Scientist: The target is a PAE0736-like N-terminal domain-containing protein from Thermoproteus, possibly just one domain of it: MAVILATTIGGKEAAIARDLCDCLYGQGDTAVVCEPISPGVFYAKFSDKSVLDRCLSMKYFKAMIKRVELYDGVSDSAPSQGYSRARRVGKYIFIKF

The starting binder is an antibody Fv: VH: EVQLVESGGGLIQPGGSLRLSCAASGLTFSRVDMSWVRQAPGKGLEWVSVIHTGGSTNYADSVKGRFTISRDNSKNTLYLQMNSLRAEDTAVYYCARYNGELDSWGQGTLVTVSS VL: DIQMTQSPSSLSASVGDRVTITCQASQDYLFKPNWYQQKPGKAPKLLIYDADSLETGVPSRFSGSGSGTDFTFTISSLQPEDIATYYCQQGTLTVLTFGQGTRLEIK

Structure prediction before any mutation:
């Protein structure tokens, strides 16, 4: 499992997040979670990077998503150790091991 | 600390084969993607291949069909099987952890392909 | 695939100078470039990720910026230990591409 943190135009994050998970699911990634965080920001949990690359290469997502950052995990509380990076966005903490 | 140690480099004639290994420690190997990157003497970095945690792989066009990346999670080891070697494959081969960027690198192992 | 064009190919500067290296991607993509330093005889080291984020332990004189297809790497005040070749890198999650490199020397 991996996580992306995505930046979009404000007000569209929920629709784009749902559309991305629909694409990932339709391509065979059945364990996906996509949630808006704040205006212009959403995250997606996924398991297959090739599937994610296929979805993100579509004209719709390239036009609607401005920036994507890859993380290893997301939670609502900080782990005490075991990570090299942590970034708080809204109520979520995004980590890399 | 993350440590990656390459081995298996050497001198080989064109058309020959070599298998490189990369021993990994200080990380949960089964949870990370791994990549090979090479550098010909005096030249820049060239991506070679990636293997993802789910087992999917991809290759640079210059090595497709000749090189095979693989991993053994029980041994925390990454491999590169190199077949049909050519002079242009002469390089230092680095293994690296990939997670959107190449954030940990080995010291490299030299492969020389020469008559 | 995304092609990365890095400039200049080599650069000579004095200690204390501001150094700027640029990288142009052949197309806009939503994963942003990373920057690596390679000192002579050593493996590359990640300095900047996602265009503008500083890797842990990297001195604050290093920075990155840019958007779209145009990205810039800056050393605010060049130090003697910054002699190295610098690479940008971008791509998808399954295909990676490096710039040609910029060799930096001290005058």
């Amino acid at each position: 499992m991996a996580v992306i943190l995505a930046t979009t135009i404000g007000g569209k994050e929920a629709a784009i997040a749902r559309d991305l998970c629909d694409c990932l699911y339709g391509q065979g990634d059945t364990a996906v979670v996509c949630e808006p965080i704040s205006p212009g920001v959403f995250y997606a949990k996924f398991s297959d990077k090739s599937v994610l690359d296929r979805c993100l290469s579509m004209k719709y997502f390239k036009a609607m998503i401005k920036r994507v950052e890859l993380y290893d995990g997301v939670s609502d509380s900080a782990p005490s150790q075991g990570y090299s990076r942590a970034r708080r966005v809204g109520k979520y903490i995004f980590i890399k091991f | 600390e993350v440590q990656l140690v390459e081995s298996g480099g050497g001198l080989i004639q064109p058309g020959g084969s070599l298998r490189l290994s990369c021993a990994a420690s200080g990380l949960t190997f089964s949870r990370v993607d791994m990549s090979w990157v090479r550098q010909a003497p005096g030249k820049g970095l060239e991506w070679v291949s990636v293997i993802h945690t789910g087992g999917s792989t991809n290759y640079a066009d210059s090595v497709k069909g000749r090189f095979t990346i693989s991993r053994d999670n029980s041994k925390n080891t990454l491999y590169l099987q190199m077949n049909s070697l050519r002079a242009e494959d002469t390089a230092v081969y680095y293994c690296a952890r990939y997670n959107g960027e190449l954030d940990s690198w080995g010291q490299g192992t030299l492969v020389t392909v020469s008559s | 695939d995304i092609q990365m064009t890095q400039s200049p190919s080599s650069l000579s500067a004095s200690v204390g100078d501001r150094v700027t290296i640029t990288c142009q991607a052949s197309q806009d993509y939503l994963f942003k470039p990373n920057w690596y330093q390679q000192k002579p005889g050593k493996a590359p080291k990640l300095l900047i990720y996602d265009a503008d984020s500083l890797e842990t332990g990297v001195p604050s004189r290093f920075s990155g910026s840019g958007s779209g297809t145009d990205f810039t790497f800056t050393i605010s005040s060049l130090q003697p230990e910054d002699i190295a070749t610098y690479y940008c890198q971008q791509g998808t999650l399954t295909v990676l591409t490096f710039g040609q490199g910029t060799r930096l020397e001290i005058k």

Where do they meet?

Colleague: The site spans helical target residues, including K49, D53 and L56, and strand residues, including K66 to L70, R85 and K96. It mixes charged and hydrophobic side chains. Target residues have no prefix, while H: and L: mark the binder's heavy and light chains, each numbered sequentially. All structures and effects of changes here come from computation, not measurement.

Scientist: Does the first trial, L:T92R+L:L93I, weaken the predicted interaction?

Colleague: Yes, it weakens it greatly. In the starting design, L:T92 hydrogen-bonds to D53, while L:L93 rests against K49, L52 and D53 and bonds to D53 through its backbone. The variant cannot be placed reliably, so its contacts are unknown. A long arginine or a beta-branched isoleucine may fit this part of CDR-L3 poorly.

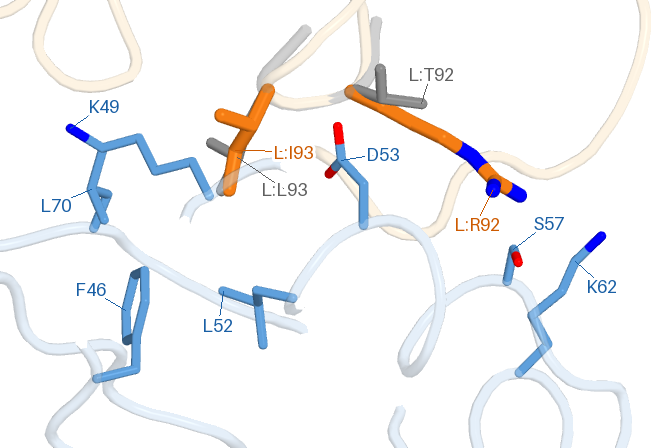
L:T92R+L:L93I is overlaid on the earlier pose near K49, L52 and D53, with old side chains gray, new ones orange and target residues blue. In every panel, a dashed line is a polar contact in that particular model; the text follows the consensus of the predictions, so the two can differ.

Scientist: True or false: with H:D103N+L:L93Y, the binder is predicted to bind less well than the starting design.

Colleague: True, far less well. Neither H:D103 nor its replacement has a steady target contact. The tyrosine keeps the backbone bond to D53, lies against F46, K49 and L70, and hydrogen-bonds to K49. L:Q27 gains a bond to K62, but packing is lost between H:D33 and K49 and between L:T94 and S50. The larger ring may disturb its neighbours.

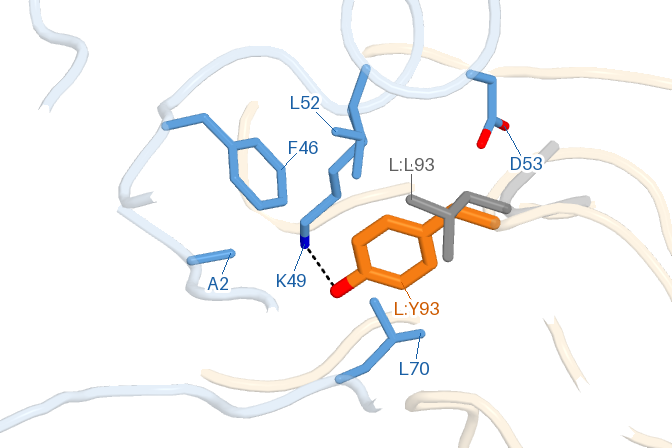
L:L93Y is shown with F46, K49, D53 and L70.

Scientist: Consider L:K32G+L:V95L. Does it raise, lower, or preserve predicted binding?

Colleague: It lowers it sharply, leaving no dependable pose. Glycine removes the L:K32 side chain that lay against R67. L:V95 has no lasting target contact, so any harm from leucine there might be indirect. This trial alone cannot separate the two.

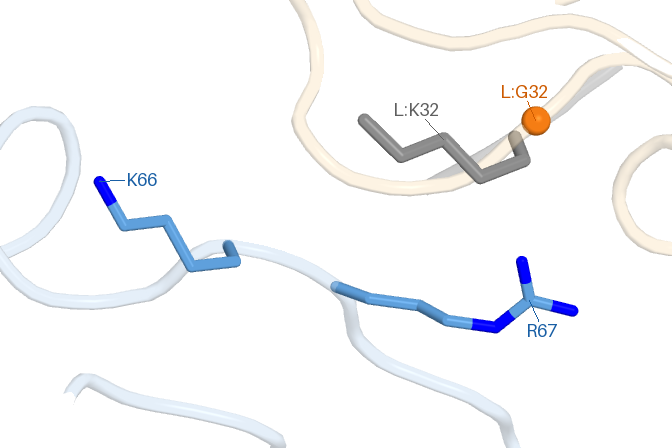
L:K32G is superimposed on the earlier pose beside K66 and R67.

Scientist: Rate L:K32G+L:P33A: helps, hurts, or neutral?

Colleague: It helps predicted binding, and this becomes the best design so far. L:G32 only grazes R67 and V68, and neither L:P33 nor L:A33 holds a target contact. L:D28 gains a backbone hydrogen bond to K62, while L:L30 loses its packing against V68. Glycine and the removal of proline may let CDR-L1 settle differently. Since the previous trial also had L:K32G, either L:V95L was harmful or the glycine needs L:P33A. Both new changes carry forward.

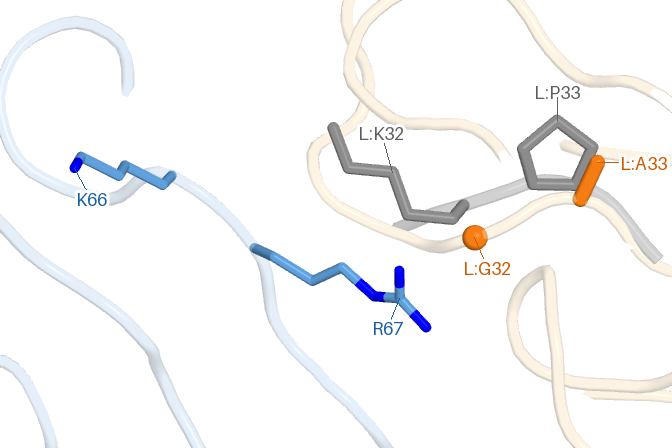
L:K32G+L:P33A is shown with K66 and R67.

Scientist: Is H:R31K+H:H52R something I'd regret ordering, binding-wise?

Colleague: Probably; predicted binding gets much worse. H:R31 leans on F97 and H:H52 on K49, and the variant has no trustworthy placement. Arginine near the positive K49 could be repelled, and lysine lacks the flat guanidinium group that may suit F97.

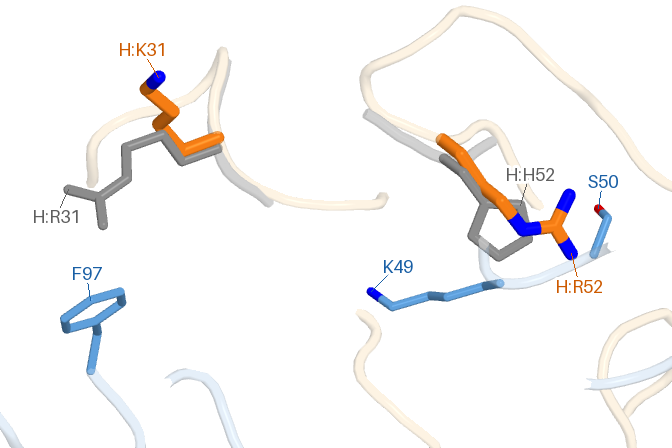
H:R31K+H:H52R is laid over the earlier pose with K49, S50 and F97.

Scientist: Does L:F31Y+L:L93F weaken the interaction?

Colleague: Yes, the modelled interaction is far weaker. In the best design so far, L:F31 touches L56 and V68, and L:L93 nestles among F46, K49, L52, D53 and L70. The new contacts are uncertain. Tyrosine may bring a hydroxyl onto a hydrophobic surface, and phenylalanine may be too bulky for the leucine's place.

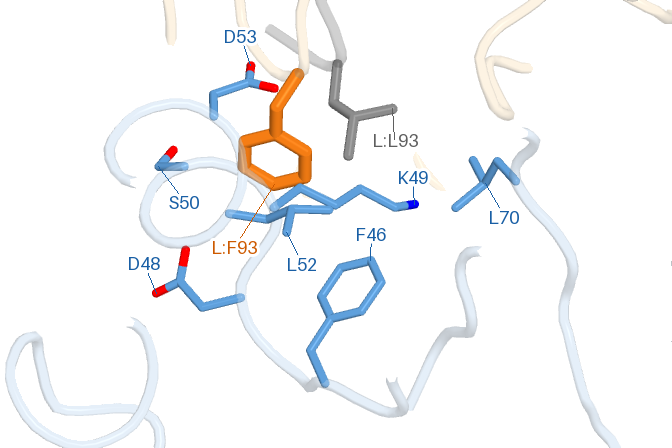
L:L93F is overlaid on the earlier pose among F46, K49, L52, D53 and L70.

Scientist: True or false: with H:E101Y+L:T92Y, predicted binding falls below that of the best design so far.

Colleague: True, by a wide margin. H:E101 forms salt bridges with R85 and K96, which a neutral tyrosine cannot reproduce. The other tyrosine puts a large ring where the small L:T92 bonds to D53. No reliable pose emerges, and either change could be responsible.

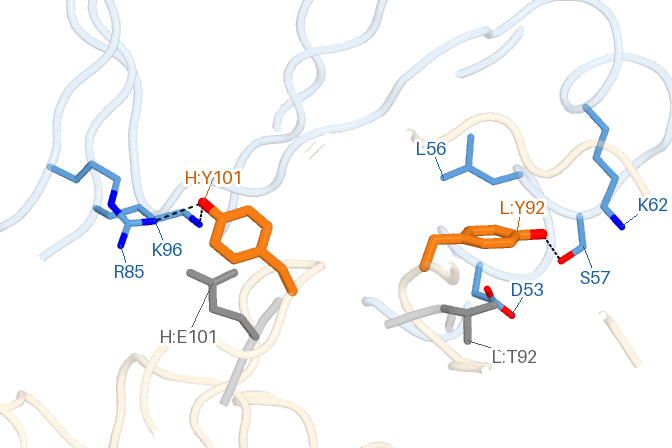
H:E101Y+L:T92Y is shown with D53, R85 and K96.

Scientist: Consider H:D33W+L:Y49Q. Does it raise, lower, or preserve binding?

Colleague: It lowers computed binding severely, and the binder's position becomes uncertain. Tryptophan removes the charge that pairs H:D33 with K49. Glutamine replaces the framework residue L:Y49, which both lies against R85 and hydrogen-bonds to it. Disturbing the partners of both basic residues plausibly explains the drop.

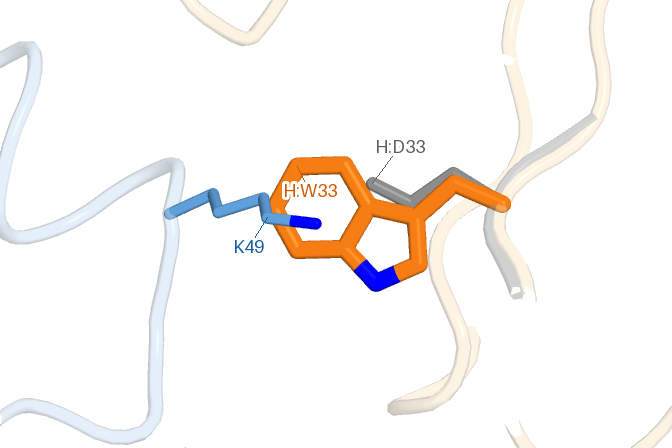
H:D33W is superimposed on the earlier pose beside K49.

Scientist: Rate L:A51T+L:D52T: helps, hurts, or neutral?

Colleague: Neutral, as predicted binding is about the same, and the changes are not kept. L:A51 brushes R67 and L:D52 forms a salt bridge with it, whereas neither threonine makes a steady contact. That bridge therefore seems dispensable, as can happen when water competes for the charges.

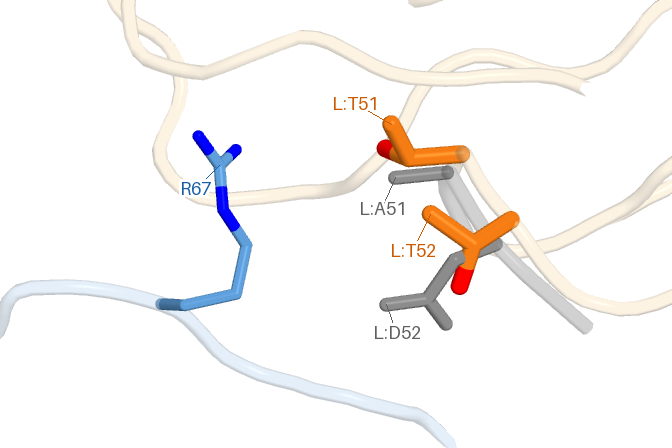
L:A51T+L:D52T is shown with R67.

Scientist: Would I regret ordering H:R31K+L:L30I?

Colleague: Probably; binding is expected to be much poorer. H:R31 contacts F97, while L:L30 sits against L56 and I65 and shares a backbone-to-backbone hydrogen bond with V68. The variant's pose is unresolved, but isoleucine's branch near the backbone might disturb that pairing. H:R31K has now appeared in two losing pairs, so it is also a suspect.

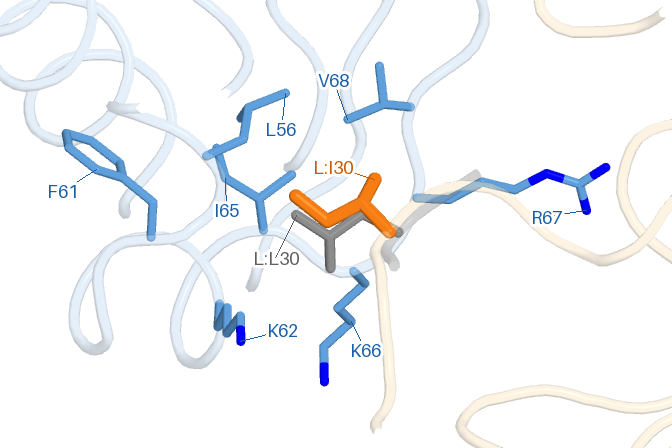
L:L30I is shown with L56, F61, I65 and V68.

Scientist: Does L:L30T+L:E55R weaken the interaction?

Colleague: Yes, the predicted interaction weakens drastically. The binder shifts, and L:T30 touches T7 instead of L56, I65 and V68. The salt bridge from L:E55 to R85 disappears, the new arginine finds no steady partner, and L:D28 loses its bond to K62. Less hydrophobic surface and a reversed charge could each dislodge the binder.

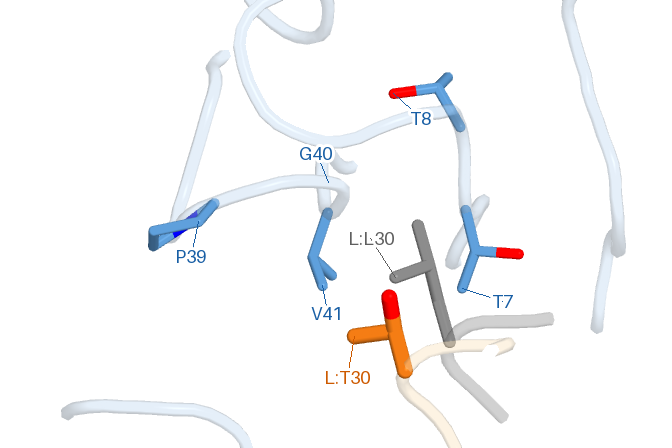
L:L30T is shown near T7, T8 and P39, with the old binder laid onto the new pose.

Scientist: True or false: L:Y49F+L:T94N is predicted to bind less well than the best design so far.

Colleague: True, much less well. Phenylalanine lacks the hydroxyl with which L:Y49 can bond to R85. L:T94 touches K49 and S50 and bonds to D53 through both backbone and side chain, a geometry asparagine may not match. Without a credible pose, both explanations remain guesses.

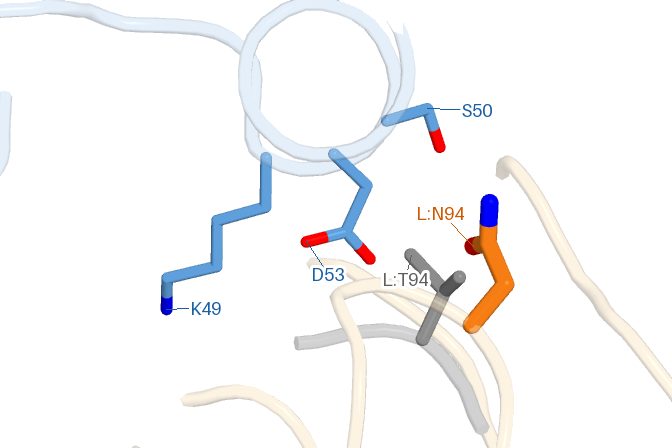
L:T94N is laid over the earlier pose with K49, S50 and D53.

Scientist: Consider H:H52S+L:L30F. Does it raise, lower, or preserve binding?

Colleague: It roughly preserves predicted binding, so the best design so far stays. Serine gives up the histidine's contact with K49. L:F30 keeps the leucine's contacts and adds packing against K62 and V68. Elsewhere, packing is lost from H:D33 to K49, L:F31 to L56 and L:D50 to E69. There seems to be room for the ring, and gains and losses may cancel.

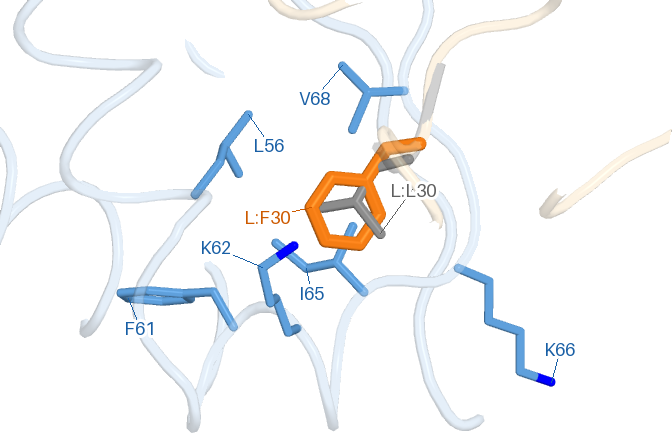
L:L30F is shown with L56, K62, I65 and V68.

Scientist: Rate L:Y49E+L:D50R: helps, hurts, or neutral?

Colleague: It hurts modelled binding badly, despite new salt bridges. L:E49 trades the tyrosine's contacts with R85 for bridges to R85 and K96. L:D50 sat close to the like-charged E69, and L:R50 now pairs with it, keeping the backbone bond to R67. However, the arginine also approaches the positive R67, R87 and K96. That repulsion, or the missing aromatic ring, may outweigh the gains.

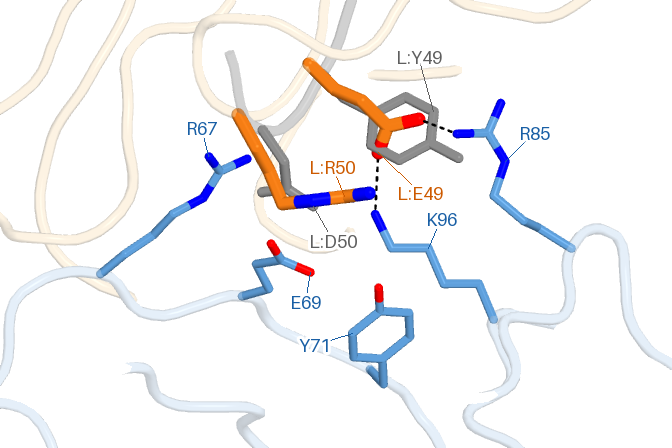
L:Y49E+L:D50R is shown with R67, E69, R85 and K96.

Scientist: Is H:G100M+L:D50N something I'd regret ordering?

Colleague: No, it improves predicted binding and becomes the best design so far. H:G100 hardly reached L70, whereas methionine packs against it. L:N50 gives up the backbone bond to R67 but hydrogen-bonds to E69, removing the meeting of two negative charges. L:G66 gains a backbone bond to R67, and packing appears from H:N99 to K96 and L:L30 to V68, though some is lost at F46, K49 and S50. Hydrophobic contact and relieved repulsion are both plausible causes, and neither change is tested alone.

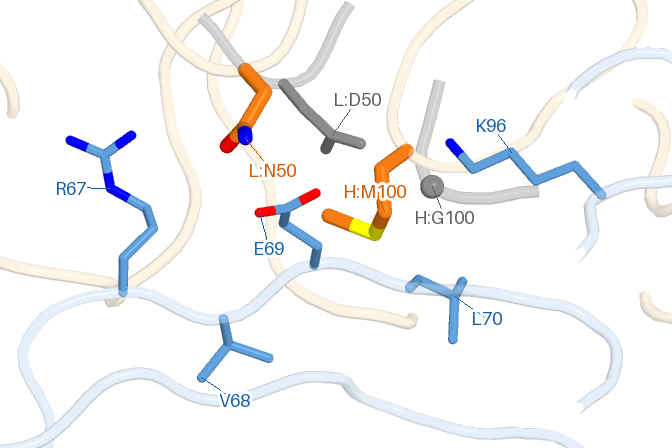
H:G100M+L:D50N is shown with R67, E69, L70 and K96.

Scientist: Does L:F31N+L:L93Y weaken the interaction?

Colleague: Yes, it is predicted to weaken greatly, with no convincing pose. Polar asparagine replaces the L:F31 ring that touches V68, and tyrosine replaces the leucine fitted against K49, L52, D53 and L70. Every replacement of L:L93 accompanies a large loss, suggesting that its shape matters, although each comes with another change.

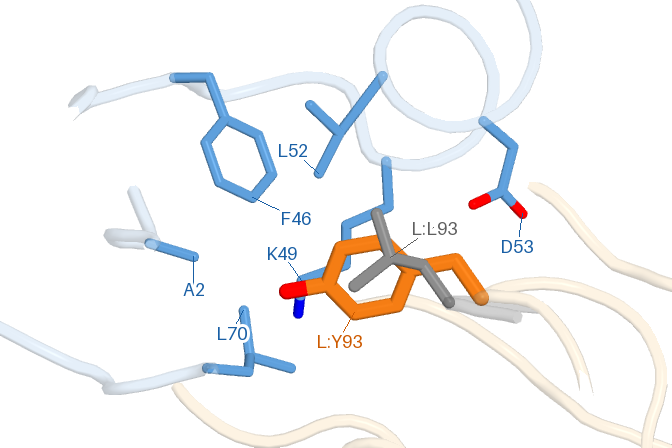
L:L93Y is shown with K49, L52, D53 and L70.

Scientist: Which design comes out best overall?

Colleague: The one carrying H:G100M+L:K32G+L:P33A+L:D50N, which is predicted to bind better than the start and has a confidently modelled interface: VH: EVQLVESGGGLIQPGGSLRLSCAASGLTFSRVDMSWVRQAPGKGLEWVSVIHTGGSTNYADSVKGRFTISRDNSKNTLYLQMNSLRAEDTAVYYCARYNMELDSWGQGTLVTVSS VL: DIQMTQSPSSLSASVGDRVTITCQASQDYLFGANWYQQKPGKAPKLLIYNADSLETGVPSRFSGSGSGTDFTFTISSLQPEDIATYYCQQGTLTVLTFGQGTRLEIK

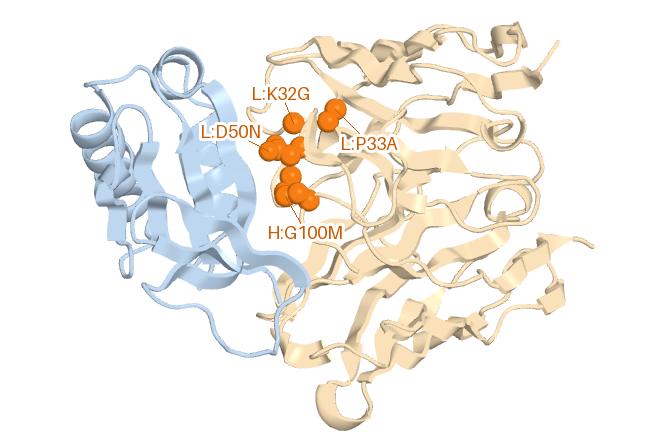
The whole final complex is shown with the target pale blue, the binder pale orange and side chains that differ from the start as orange spheres.

Scientist: So what does this target want from a binder?

Colleague: The changes all come in pairs, so preferences at single positions are inferences. At the helix, the predictions favor leucine at L:93, flanked by the small hydroxyl side chains of L:T92 and L:T94 bonding to D53. They favor acidic partners for basic residues: H:D33 for K49, H:E101 for R85 and K96, and L:E55 for R85, with the L:Y49 ring alongside. The bridge from L:D52 to R67 looks optional.

Around L56, I65 and V68, they favor leucine or phenylalanine at L:30 and phenylalanine at L:31, followed by the small L:G32 and L:A33. Near E69 and L70, they favor the combination of a neutral hydrogen-bonding L:N50 and a hydrophobic H:M100.

They argue against aromatic or beta-branched replacements for L:L93, bulky residues at L:92, and removing the acids facing K49, R85 and K96. They also caution against adding a charge to reach one partner when it would sit among like charges.